Client: The target is a DUF5659 domain-containing protein from Candidatus Uhrbacteria: MKNEIVKNSDLGVSACWLAKGGILERLEPIDHRRVAFVFQLEDWMKADEQRFWNDTLLINAKAYFSAIKELKLRLHASSGTTL

The starting binder is a nanobody: QVQLQESGGGLVQAGGSLRLSCAASGSTSSIFNMGWYRQAPGKEREFVATIFVIGLTYYADSVKGRFTISRDNAKNTVYLQMNSLKPEDTAVYYCAVALEYSSSPDDSDLYWGQGTQVTVSS

Where does it sit?

Consultant: Mainly along the target's strands and loop from Leu27 to Phe37, also reaching target Ser9 to Leu11 and the helix end around Leu75 and His76. Numbering runs sequentially along each chain, not by an antibody scheme. All structures and binding effects here come from computation rather than measurement.

Client: In the binder's CDR2, Phe52 rests against target Arg33, Arg34 and Val35, and Leu56 against target Leu27, Glu28 and Pro29. Does Phe52Glu/Leu56Val raise, lower or preserve binding?

Consultant: It lowers predicted binding, and no reliable pose emerges. A charge in place of a ring, plus a shorter side chain at 56, probably removes nonpolar packing. The starting sequence remains the working design.

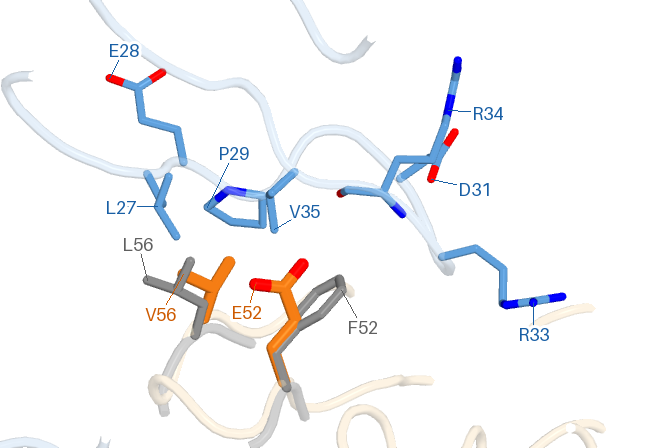
Phe52Glu/Leu56Val is overlaid on the earlier pose, with old side chains gray, new ones orange and target residues, including Leu27, Pro29 and Arg34, blue. In every panel, a dashed line is a polar contact in that particular model; the text follows the consensus of the predictions, so the two can differ.

Client: Does Phe52Gln alone, replacing that same ring beside target Arg33 to Val35, outperform the working design?

Consultant: No, it is predicted to underperform, again without a dependable pose. Glutamine is neutral, so the trouble seems to go beyond charge to the loss of the nonpolar ring.

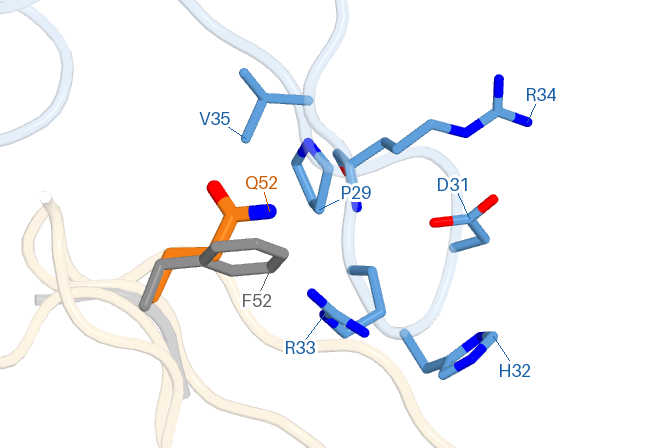
Phe52Gln is overlaid on the earlier pose beside target Asp31 to Val35.

Client: Binder Leu56 touches target Leu27 to Pro29, while Asp107 in CDR3 only grazes target His32 and Arg33. Does Leu56Phe/Asp107Tyr gain or lose affinity?

Consultant: It gains predicted affinity and becomes the working design. Phe56 keeps leucine's partners and adds target Val35, while Tyr107 makes no lasting contact. Binder Phe52 now meets target His32, whose backbone hydrogen-bonds with binder Thr50. The larger ring plausibly covers the strands better, though this pair cannot separate the two swaps.

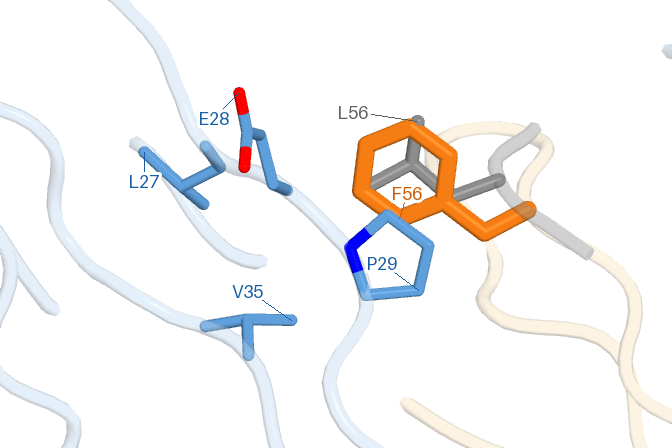
Leu56Phe is shown with target Leu27, Glu28, Pro29 and Val35.

Client: Gly55 in CDR2 has no stable contact with the target. How does Gly55Leu affect the thermodynamic favourability of binding?

Consultant: It goes down in the predictions, so glycine stays. Leucine finds no steady partner either, and binder Ser103 loses its backbone hydrogen bond to target Arg34. The local contacts don't explain the drop; perhaps the turn needs glycine's flexibility.

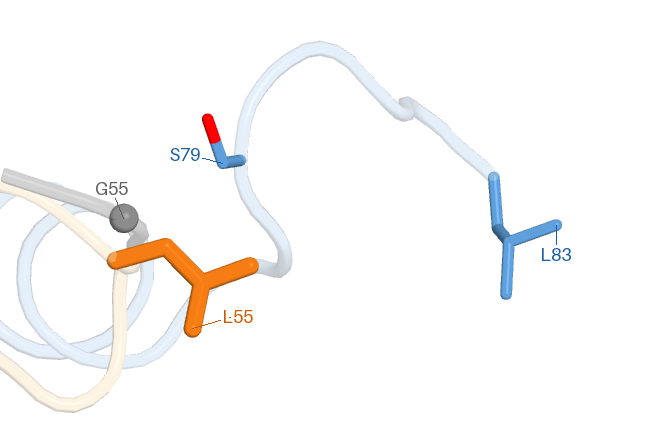
Gly55Leu is shown with target Ser79 and Leu83.

Client: Binder Phe52 now lies along target His32 to Val35, and Phe56 covers target Leu27 to Pro29 and Val35. With Phe52Tyr/Phe56Leu, does the binder hold on any differently?

Consultant: Yes, it is predicted to lose much of its hold, and neither swap is kept. Tyr52 hydrogen-bonds to the backbone of target Asp31, Arg33 and Arg34, but trades target His32 for Pro29. Leu56 misses target Val35, and binder Thr50 loses its hydrogen bond. The new bonds may not repay the cost of burying a hydroxyl, although either swap could contribute.

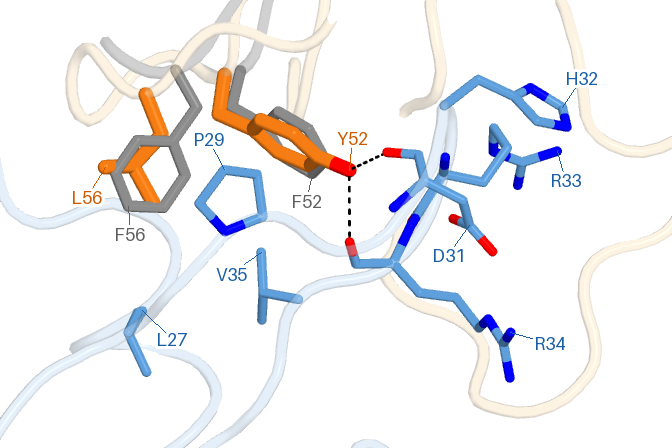
Phe52Tyr/Phe56Leu is shown with target Leu27, Pro29 and Asp31 to Val35.

Client: Asn33 in CDR1 hydrogen-bonds to the backbone of target His32, and Tyr58 in CDR2 leans on target Asp31 and His32. Following Asn33Val/Tyr58Trp, how does the binder compare with the working design?

Consultant: It is predicted to bind better, and both swaps carry forward. Trp58 spans target Pro29 to His32, while Val33 only brushes target His32 and Arg33. Binder framework residue Tyr37 gains a hydrogen bond to target His32, though binder Ile54 leaves target Leu27. The broad indole may suit this stretch, but neither swap is isolated.

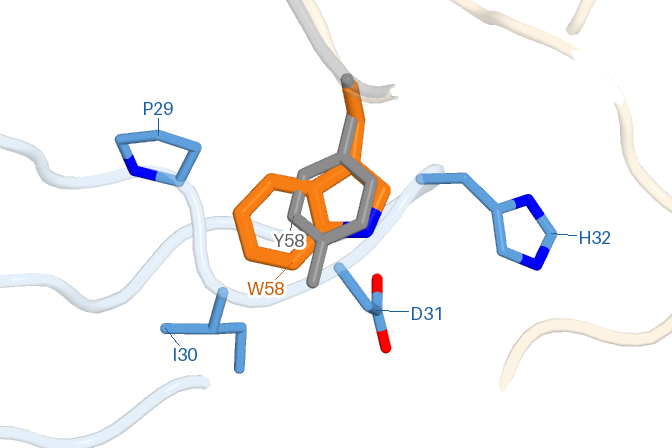
Tyr58Trp is shown with target Pro29, Ile30, Asp31 and His32.

Client: Ser103 in CDR3 hydrogen-bonds with target Asp10, Leu11 and Arg34, and binder Phe56 still covers target Leu27 to Pro29 and Val35. Does Phe56Tyr/Ser103Ile raise, lower or preserve binding?

Consultant: It sharply lowers computed binding, so the working design stands. Tyr56 bonds to the backbone of target Leu27 but gives up target Val35, and Ile103 scarcely reaches target Asp10 and Arg34. The hydroxyl may draw the ring out of place, or branched isoleucine may fit the loop poorly.

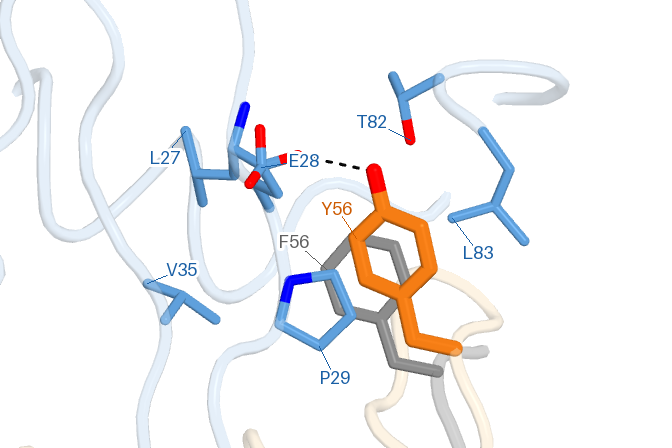
Phe56Tyr is shown with target residues including Leu27, Glu28, Pro29 and Val35.

Client: Ala98 in CDR3 just grazes target Arg33, and binder Ser103 has those same hydrogen bonds. Does Ala98Gly/Ser103Gly outperform the working design?

Consultant: No, predicted performance is on par, and the swaps are not adopted. Gly98 has no steady partner, Gly103 skims target Ser9 and Arg34, and binder Pro105 leaves target Arg33 and Arg34. However, binder Ser102 gains a backbone-to-backbone bond with target Leu11, and binder Val33 and Ile54 add packing. These may compensate, so serine at 103 appears dispensable here.

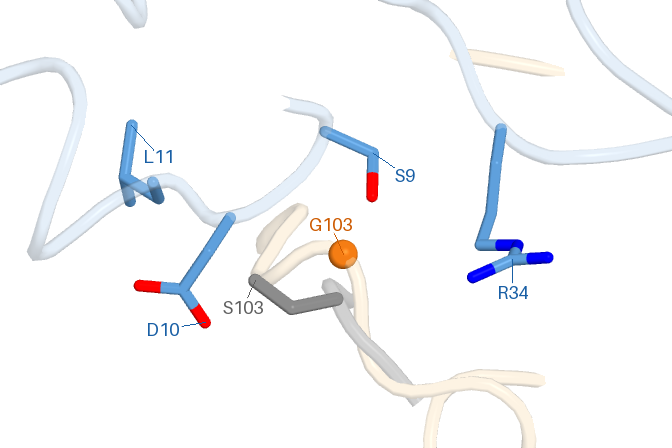
Ser103Gly is shown with target Ser9, Asp10, Leu11 and Arg34.

Client: Ser29 in CDR1 makes only glancing contact with target His76. Does Ser29Val gain or lose affinity?

Consultant: It gains modelled affinity and joins the working design. Val29 itself has no persistent contact, but binder Ser30 now hydrogen-bonds to target His76 and binder Tyr101 reaches target Leu11, while binder Ser103 loses its bond to target Arg34. The benefit looks indirect, perhaps through the shape of CDR1.

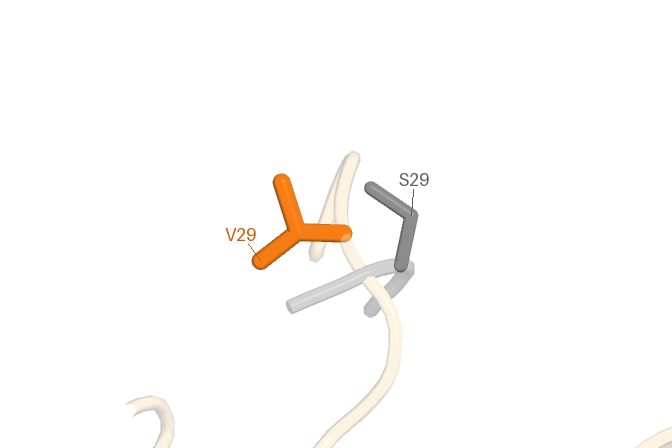
Ser29Val is shown with no target residue near enough to draw.

Client: Binder Phe56 sits over target Leu27 to Pro29 and Val35. How does Phe56Leu alone affect the favourability of binding?

Consultant: It is computed to go down, so Phe56 stays. Leucine retains target Leu27 to Pro29 but not Val35. Binder Phe52 also loses target His32, and binder Tyr101 loses target Leu11. This isolates a benefit of Phe56, probably from bridging the two strands.

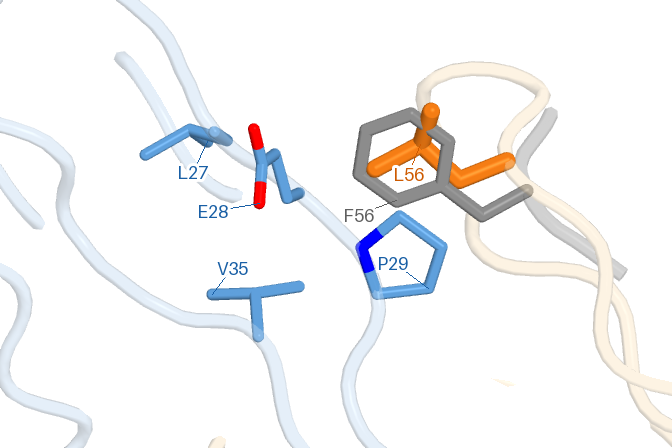
Phe56Leu is shown with target Leu27, Glu28, Pro29 and Val35.

Client: Tyr101 in CDR3 nestles among target Leu11, Arg34, Val35, Phe37 and Leu75, hydrogen-bonding to the backbone of target Ser9 and Val35. Does Tyr101Phe change the binder's hold?

Consultant: Yes, the predicted hold is far weaker, and tyrosine is retained. Phe101 loses both bonds and keeps only target Phe37 and Leu75. The hydroxyl is the sole difference, so it likely anchors the ring while satisfying backbone groups in an otherwise greasy pocket.

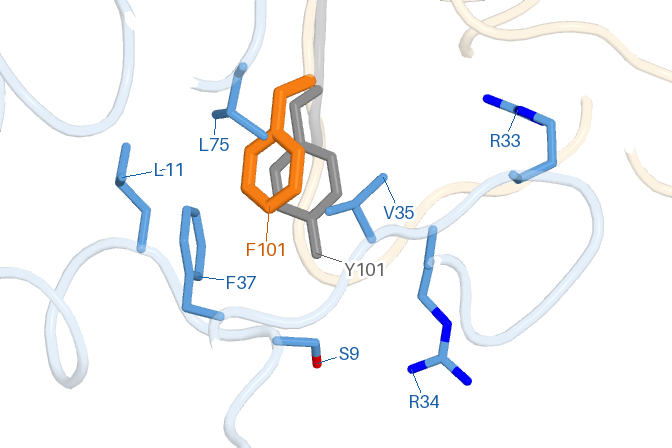
Tyr101Phe is shown with target residues including Ser9, Leu11, Val35, Phe37 and Leu75.

Client: Thr50 in CDR2 touches target His32 and bonds to its backbone, while binder Tyr101 fills that pocket. Following Thr50Arg/Tyr101His, how does binding compare?

Consultant: It is expected to be far worse, with no trustworthy pose, so both swaps are dropped. Arginine may crowd target His32, and histidine may be too short for tyrosine's bonds, but there are no contacts to confirm either idea.

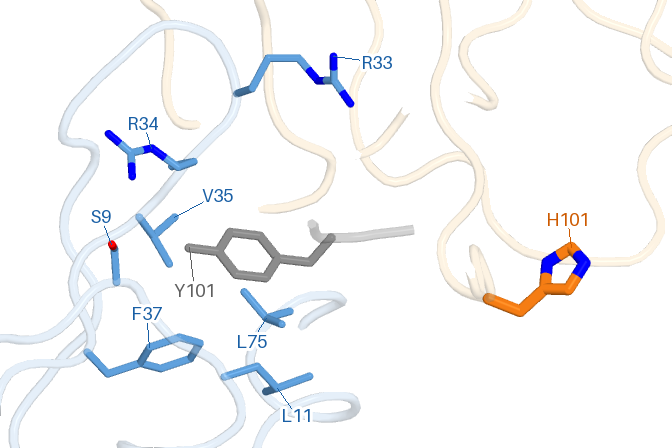
Tyr101His is overlaid on the earlier pose near target Ser9, Val35, Phe37 and Leu75.

Client: Binder Phe52 lines target His32 to Val35. Does Phe52Ile raise, lower or preserve binding?

Consultant: It greatly lowers predicted binding and is set aside. Ile52 hardly reaches target Arg33 to Val35, binder Tyr37 loses its packing against target His32, and binder Trp58 leaves target Pro29. Being hydrophobic seems insufficient without the ring's reach and flat face.

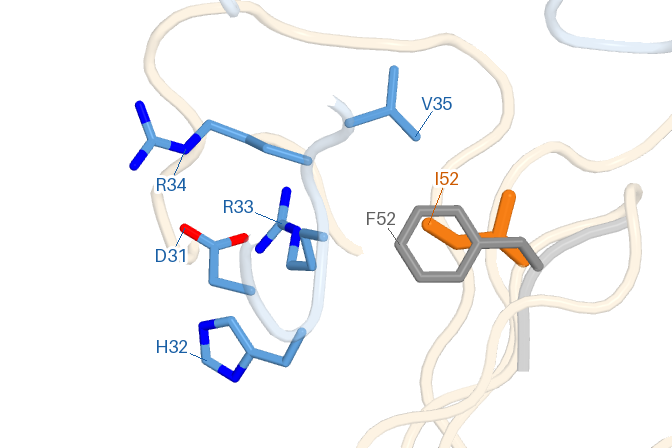
Phe52Ile is shown with target Asp31 to Val35.

Client: Binder Val33 brushes target His32 and Arg33, part of the stretch that binder Phe52 covers. Does Val33Ala/Phe52Tyr outperform the working design?

Consultant: No, it is predicted to fall far short, and neither swap stays. Ala33 has no steady contact. Tyr52 again bonds to the backbone of target Asp31, Arg33 and Arg34 while leaving His32. Binder Ser30 and Ile54 lose target His76, and binder Phe56 loses target Val35. The hydroxyl may shift the whole fit, though both Tyr52 designs carry a second swap.

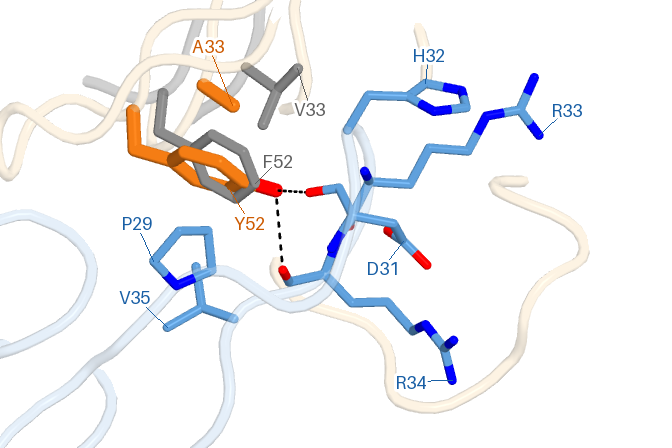
Val33Ala/Phe52Tyr is shown with target Pro29 and Asp31 to Val35.

Client: In CDR1, Ser30 hydrogen-bonds to target His76, and Phe32 rests on target Leu75 and His76. Does Ser30Arg/Phe32Ser gain or lose affinity?

Consultant: It loses a great deal of predicted affinity and is not kept. The binder takes a different pose, with Ser32 bonding to target Ser66 and Arg30 near the likewise positive target Lys62. Lost packing at the helix end and charge repulsion could both contribute.

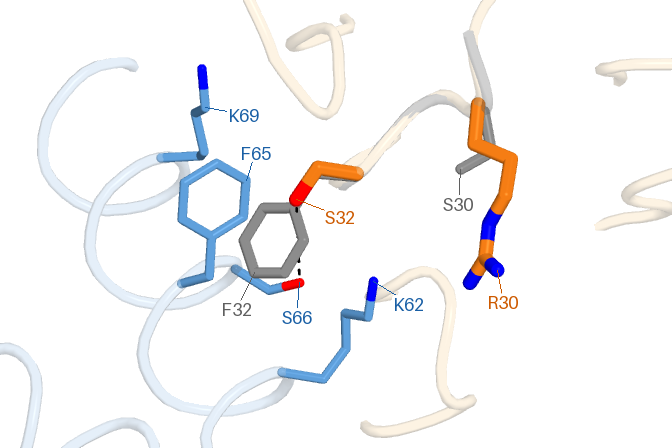
Ser30Arg/Phe32Ser is shown with the old binder overlaid on the new pose, near target Lys62, Phe65, Ser66 and Lys69.

Client: In CDR2, Ile54 touches target His76 and Ala77, and Phe56 bridges target Leu27 to Pro29 and Val35. How does Ile54Leu/Phe56Ser affect the favourability of binding?

Consultant: It drops steeply in the predictions, with no convincing pose, so the working design is unchanged. Small, polar serine probably cannot cover the strands, but the part played by Leu54 is unknown.

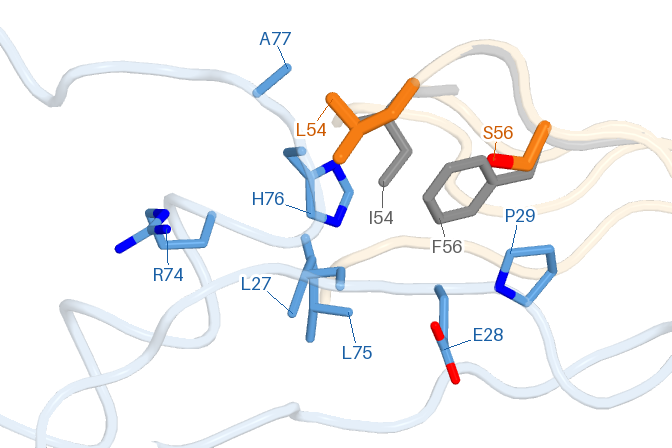
Ile54Leu/Phe56Ser is overlaid on the earlier pose near target Leu27 to Pro29 and Arg74 to Ala77.

Client: Which design comes out best overall?

Consultant: The one carrying Ser29Val/Asn33Val/Leu56Phe/Tyr58Trp/Asp107Tyr, which has a confidently modelled interface and is predicted to bind far better than the start: QVQLQESGGGLVQAGGSLRLSCAASGSTVSIFVMGWYRQAPGKEREFVATIFVIGFTWYADSVKGRFTISRDNAKNTVYLQMNSLKPEDTAVYYCAVALEYSSSPDYSDLYWGQGTQVTVSS

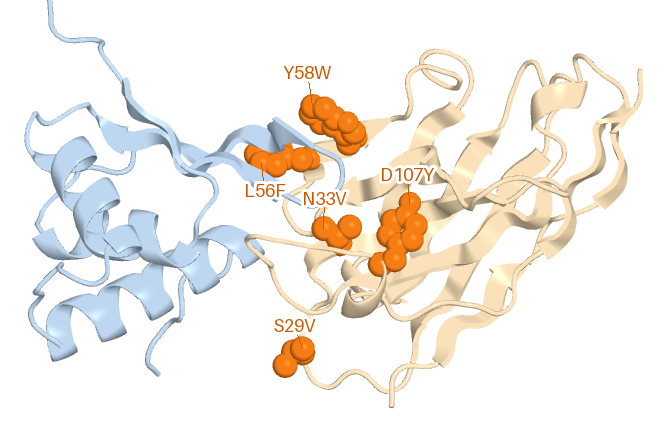
The final complex shows the target in pale blue and the binder in pale orange, with side chains changed from the start as orange spheres.

Client: So what does this target want from a binder?

Consultant: The predictions favor aromatic rings matched to their surroundings. Single swaps support binder Phe52 along target His32 to Val35, binder Phe56 across the strands, and binder Tyr101 with its hydroxyl bonded to the target's backbone. They also favor glycine at binder position 55 and valine at 29, apparently for indirect reasons. Binder Trp58 offers broad coverage, though its gain comes paired with Val33.

Around that core, the modelled interface has binder Tyr37, Phe47 and Thr50 surrounding target His32, and binder Ser30, Phe32, Val53 and Ile54 holding the helix end. Binder Asp109 forms a salt bridge with target Arg33.

The predictions argue against polar or aliphatic replacements at binder position 52, smaller side chains at 56, and losing the hydroxyl at 101. Paired swaps also caution, less conclusively, against tyrosine at 52 or 56, arginine at 30 or 50, serine at 32 and isoleucine at 103. Extra hydrogen bonds appear to be a poor trade here when they come with lost ring packing.